# Editing an antibody against a DUF4160 protein

The starting design was an antibody Fv modelled on a DUF4160 domain-containing protein from Cytophagales.

Target sequence: MPTVLYVNGYRFFFWMNEHEPIHIHVEKGKCHARIVLVPDIVVSYNHGFKRNEMRTIMDIIICNYEKIIQSWHNAFNK

Starting design: VH: QVQLVQSGAEVKKPGASVKVSCKASGYGVGLIGPHWVRQAPGQGLEWMGYISHNGVEIKYNEKFKGKATMTSDTSASTAYMELSSLRSDDTAVYYCARLMLESGSLAYWGQGTTVTVSS VL: DIVMTQSPSTLSASVGDRVTITCKASQSVGYSLAWYQQKPGKAPKLLISDATDLESGVPSRFSGSGSGTEFTLTISSLQPDDFATYFCQQYDYLPYTFGQGTKLEIK

All structures and binding effects here came from computation rather than measurement. Residues are numbered sequentially along each chain, not by an antibody scheme.

Heavy-chain L31, I32, G33, S52, H53 and E57 gathered around the target loop P39 to I41. On the target's helical surface, heavy-chain Y27 hydrogen-bonded to D59, heavy-chain L101 lay against M58 and I62, and heavy-chain E102 formed salt bridges with R51 and R55. Target R51 also met heavy-chain M100 and light-chain S49 and E55. Each mutant was made from, and compared with, the best design so far, called the baseline.

## 1. Light-chain positions 49 and 55

Light-chain S to H at position 49 and E to A at position 55 were predicted to weaken binding greatly. The serine had hydrogen-bonded to target R51, and the glutamate had paired with its charge. Losing these partners may have been costly, but the mutant could not be placed reliably on the target. The baseline stayed.

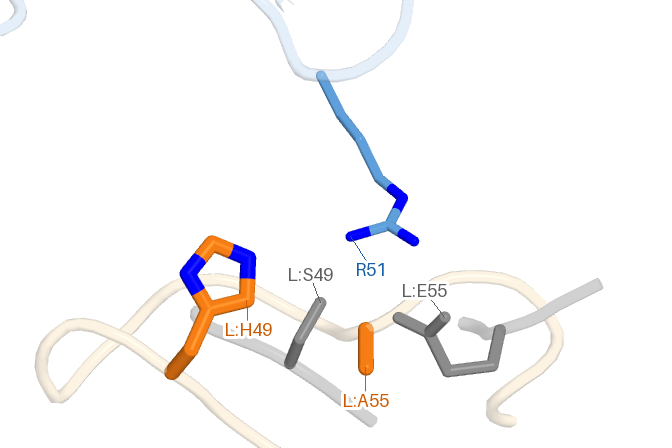
Light-chain S to H at position 49 and E to A at position 55 near target R51, with old side chains gray, new ones orange and the target blue. Dashes in these pictures mark polar contacts in a single prediction; the discussion ignores those that don't recur across predictions.

## 2. Heavy-chain position 56 and light-chain position 53

With heavy-chain V to S at position 56 and light-chain D to Y at position 53, predicted binding improved. The serine grazed target P39, whereas the valine had made no stable contact. The tyrosine rested against target R51, which the aspartate had only brushed. Aromatic rings pack well on arginine, a plausible explanation, although neither edit was tested alone. Both entered the baseline.

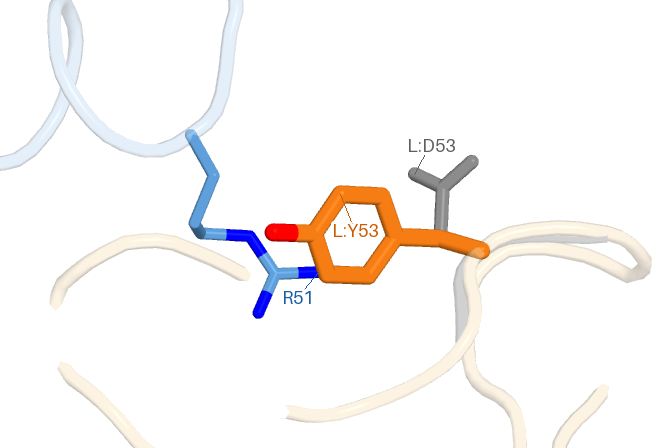
Light-chain D to Y at position 53 beside target R51, with the old binder superimposed on the new pose.

## 3. Heavy-chain position 99 and light-chain position 53

A mutant carrying heavy-chain L to M at position 99 and light-chain Y to P at position 53 underperformed in silico. Methionine met target V42 more fully than leucine had, and heavy-chain Y50 gained a hydrogen bond to target D40. Proline, however, kept little of the tyrosine's contact with target R51, which may have outweighed those gains. Neither edit was kept.

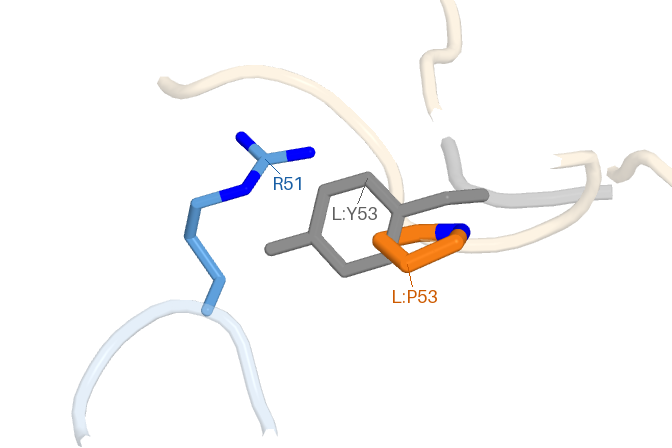
Light-chain Y to P at position 53 beside target R51.

## 4. Heavy-chain position 27

Heavy-chain Y to N at position 27 reduced predicted binding. The hydrogen bond to target D59 disappeared and contact with target I62 became marginal, probably because asparagine lacked the ring's reach and surface. New contacts elsewhere, including heavy-chain L31 against target Y65, did not compensate. Tyrosine remained.

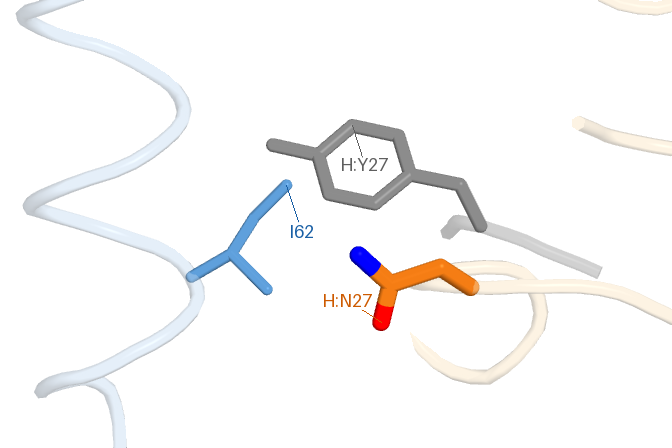
Heavy-chain Y to N at position 27 near target I62, with the old binder superimposed on the new pose.

## 5. Heavy-chain positions 31 and 32

After heavy-chain L to M at position 31 and I to F at position 32, the modelled interface deteriorated. Methionine preserved leucine's contacts with target I41 and I62 and added Y65. Phenylalanine traded isoleucine's partners, target D40 and V42, for I41 and I62, while heavy-chain M100 lost its packing against target R51. Both new side chains may have competed for the same patch. The baseline was unchanged.

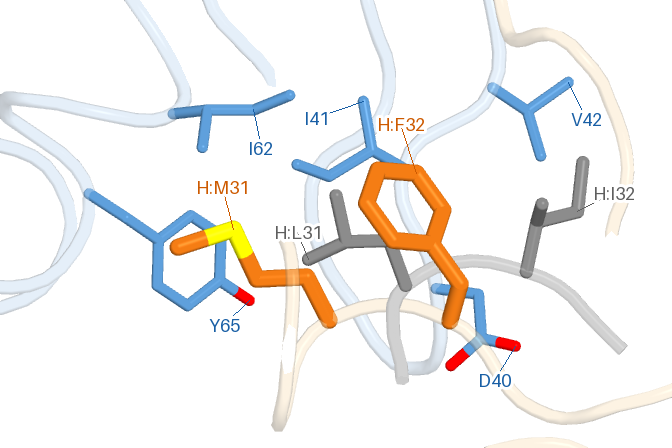
Heavy-chain L to M at position 31 and I to F at position 32 among target D40, I41, V42, I62 and Y65.

## 6. Light-chain position 49

Light-chain S to Q at position 49 was expected to give a weaker binder. Serine's hydrogen bond to target R51 gave way to a glancing contact, and heavy-chain M100 and E102 stopped packing against that arginine. A longer side chain at this framework position apparently disturbed its neighbours too, so serine stayed.

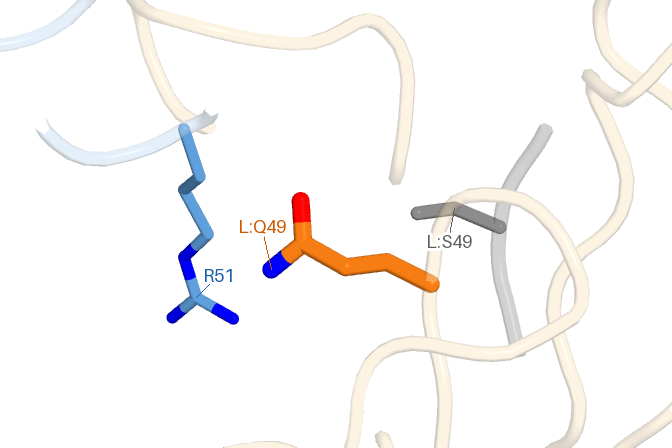
Light-chain S to Q at position 49 beside target R51.

## 7. Heavy-chain positions 32 and 101

Heavy-chain I to K at position 32 with L to F at position 101 sharply reduced predicted binding. Isoleucine had lain against target D40 and V42, while leucine had skimmed target I41, V43, M58 and I62. No trustworthy bound arrangement emerged, so contacts could not show whether the added charge or the added bulk mattered more. Both edits were dropped.

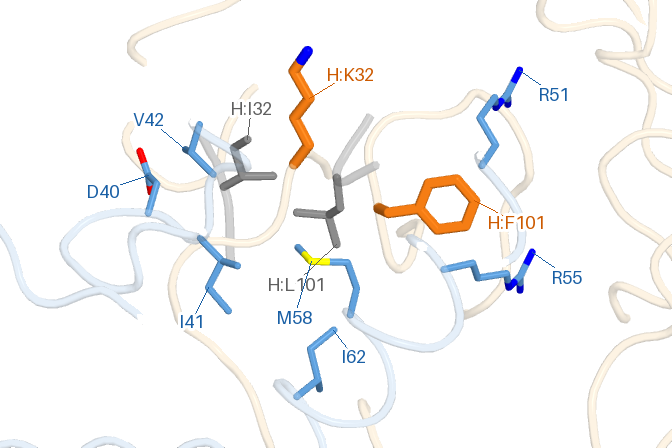
Heavy-chain I to K at position 32 and L to F at position 101, with target residues including D40, V42, M58 and I62.

## 8. Heavy-chain positions 53 and 102

The mutant with heavy-chain H to R at position 53 and E to D at position 102 underperformed badly in silico. Arginine kept the hydrogen bonds involving backbone atoms but lost histidine's side-chain bond to target D40. Aspartate retained the salt bridge to target R55 and added one to R51, although heavy-chain M100 lost its packing there. Extra charge pairing seemingly could not offset the losses, and the baseline stood.

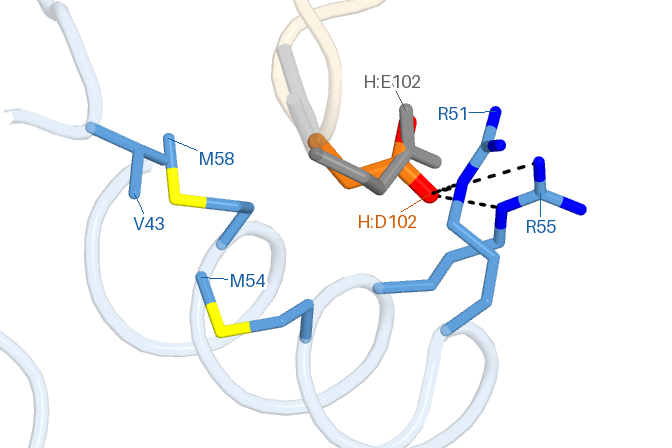
Heavy-chain E to D at position 102 among target V43, R51, M54, R55 and M58.

## 9. Heavy-chain positions 31 and 102

Heavy-chain L to D at position 31 and E to G at position 102 were predicted to weaken binding severely. The mutant's position on the target was uncertain. One edit put a charge where leucine had covered nonpolar target I41 and I62, and the other removed the side chain that paired with target R55. Either could have contributed, and neither was retained.

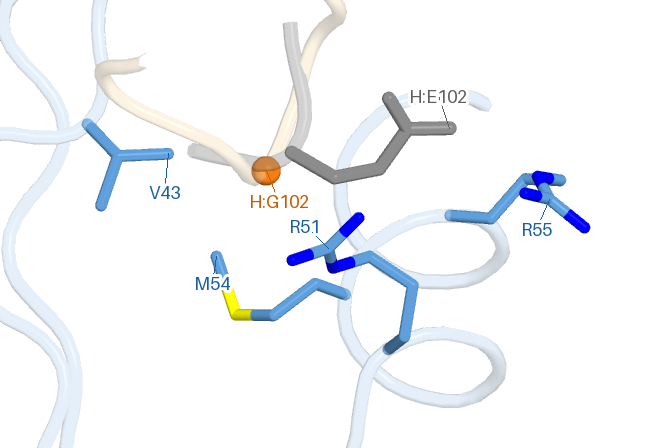
Heavy-chain E to G at position 102 near target V43, R51, M54 and R55, with the mutant overlaid on the earlier pose.

## 10. Heavy-chain position 53

With heavy-chain H to I at position 53, the modelled interface deteriorated markedly. Isoleucine lay against target D40 and kept the backbone hydrogen bond to it, but histidine's side-chain bonds to target D40 and the P39 backbone vanished. This single edit suggested that nonpolar contact could not replace hydrogen bonding here. Histidine stayed.

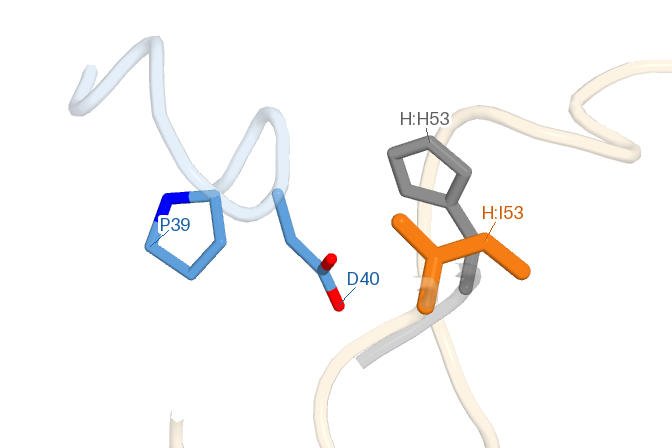
Heavy-chain H to I at position 53 beside target P39 and D40.

## 11. Heavy-chain positions 31 and 33

Heavy-chain L to T at position 31 plus G to V at position 33 was expected to yield a much weaker binder. The original residues had hydrogen-bonded through their backbones to target I41 and D40, respectively. Side chains that branch near the backbone may have obstructed that close approach, but there was no dependable pose to confirm it. The edits were discarded.

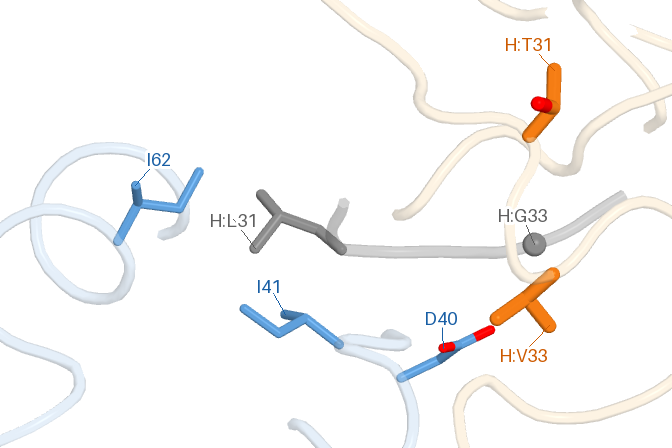
Heavy-chain L to T at position 31 and G to V at position 33 near target D40, I41 and I62, overlaid on the earlier pose.

## 12. Light-chain position 49

For light-chain S to R at position 49, predicted binding was greatly reduced. A small hydrogen-bond partner of target R51 had become a long, positively charged neighbour. Crowding and repulsion were plausible causes, though the complex was too uncertain to interpret. Serine was kept, as every larger residue tried here had appeared in a poorer mutant.

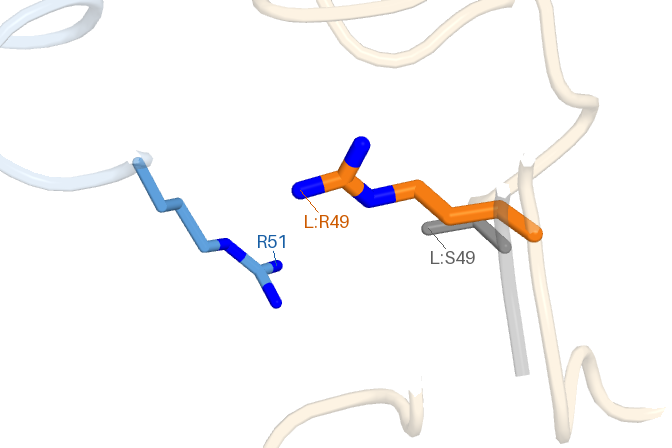
Light-chain S to R at position 49 beside target R51.

## 13. Heavy-chain position 52 and light-chain position 53

Heavy-chain S to D at position 52 combined with light-chain Y to M at position 53 underperformed by a wide margin in silico. Serine had sat against target P39 and tyrosine against target R51. The new aspartate might have repelled nearby target D40, but without a reliable placement this remained a guess. The baseline held.

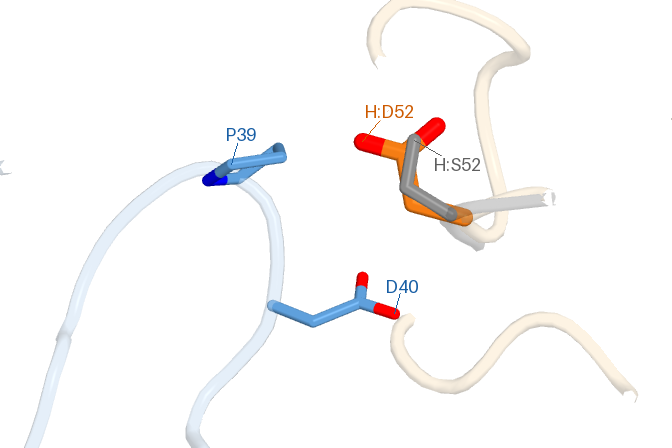
Heavy-chain S to D at position 52 near target P39 and D40, with the mutant overlaid on the earlier pose.

## 14. Heavy-chain position 104

Heavy-chain G to N at position 104 was predicted to strengthen binding. Glycine had made no lasting contact, whereas asparagine hydrogen-bonded to the backbone of target V43. The gain probably came from reaching this strand without giving up existing contacts. The mutant became the baseline.

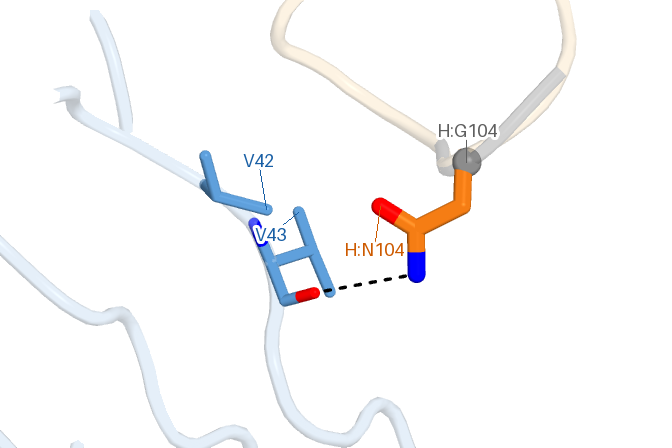
Heavy-chain G to N at position 104 beside target V42 and V43.

## 15. Heavy-chain position 102

Heavy-chain E to L at position 102 lowered predicted binding. Leucine still lay against target R51, M54 and R55 and also reached M58. However, the salt bridge to target R55 was lost, as was the hydrogen bond from light-chain S49 to target R51. These polar interactions appeared to be worth more than the extra packing, and glutamate remained.

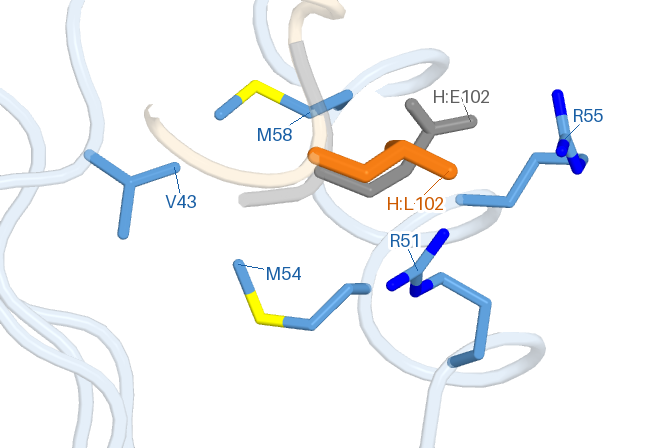
Heavy-chain E to L at position 102 among target V43, R51, M54, R55 and M58.

## 16. Heavy-chain positions 31 and 104

With heavy-chain L to F at position 31 and N to I at position 104, the modelled interface improved. Phenylalanine kept the backbone bond to target I41 and the packing against I41 and I62, while extending to target Y65. Isoleucine exchanged asparagine's hydrogen bond for packing against target V43, and heavy-chain Y27 gained a hydrogen bond to the backbone of target D59. Broader nonpolar coverage was a likely reason, though the edits' shares could not be separated. Both were carried forward.

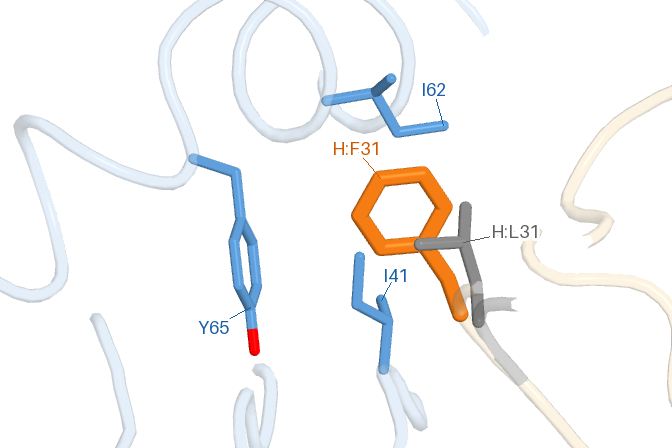
Heavy-chain L to F at position 31 beside target I41, I62 and Y65.

## 17. Heavy-chain positions 31 and 101

A mutant with heavy-chain F to E at position 31 and L to F at position 101 was expected to be a far weaker binder. Glutamate lost the contacts with target I41, I62 and Y65 and merely brushed D40, while heavy-chain Y27 lost its bonds to target D59 and its packing against R55. The new phenylalanine kept target I41 and M58 and added I62, apparently too little to offset a charge facing the nonpolar patch. Neither edit was adopted.

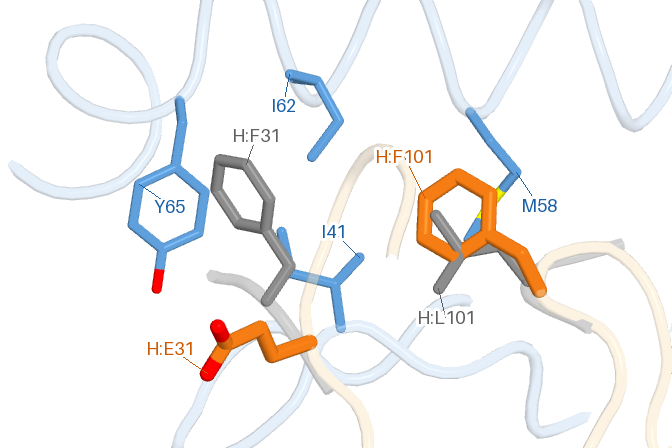
Heavy-chain F to E at position 31 and L to F at position 101 among target I41, M58, I62 and Y65.

## 18. Heavy-chain positions 33 and 52

Heavy-chain G to H at position 33 and S to L at position 52 were predicted to weaken binding drastically. Glycine's backbone had bonded to target D40, and serine had rested on target P39. Larger residues may have left this loop too little room, although no credible pose was available to check. The baseline was retained.

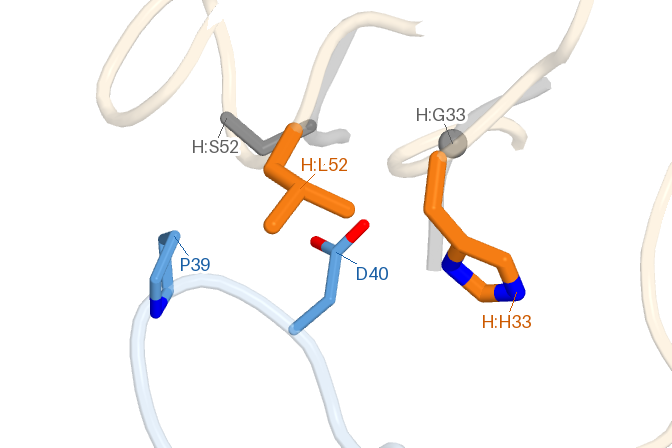
Heavy-chain G to H at position 33 and S to L at position 52 near target P39 and D40, overlaid on the earlier pose.

## The final design

Mutant 16 was the best overall, with predicted binding much improved over the start. It carried heavy-chain L to F at position 31, V to S at position 56 and G to I at position 104, plus light-chain D to Y at position 53.

Final sequence: VH: QVQLVQSGAEVKKPGASVKVSCKASGYGVGFIGPHWVRQAPGQGLEWMGYISHNGSEIKYNEKFKGKATMTSDTSASTAYMELSSLRSDDTAVYYCARLMLESISLAYWGQGTTVTVSS VL: DIVMTQSPSTLSASVGDRVTITCKASQSVGYSLAWYQQKPGKAPKLLISDATYLESGVPSRFSGSGSGTEFTLTISSLQPDDFATYFCQQYDYLPYTFGQGTKLEIK

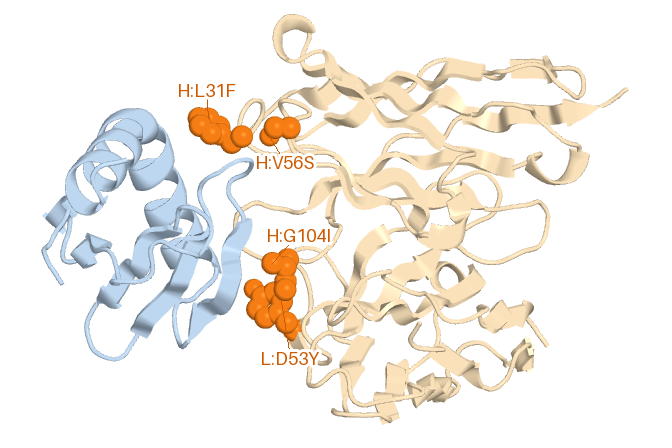
The whole final complex, with the target pale blue, the binder pale orange and side chains that differ from the start as orange spheres.

## What the predictions favored

At the target's P39 to I41 loop, the predictions favored close backbone contact, with a hydrogen-bonding histidine at heavy-chain position 53. Small residues seemed safest at heavy-chain positions 33 and 52, though these were changed only in paired edits.

Across target I41, I62 and Y65, they favored a large nonpolar residue at heavy-chain position 31, with heavy-chain Y27 spanning target D59 and I62. Heavy-chain position 104 did better with a side chain that reached target V43, and no mutant gave reason to replace heavy-chain I32 or L101.

Around target R51 and R55, the preferred combination was acidic heavy-chain E102 and light-chain E55, aromatic light-chain Y53 and small, polar light-chain S49. The predictions argued against enlarging that serine, putting an acid at heavy-chain position 31, or trading the polar contacts of heavy-chain H53 and E102 for nonpolar packing.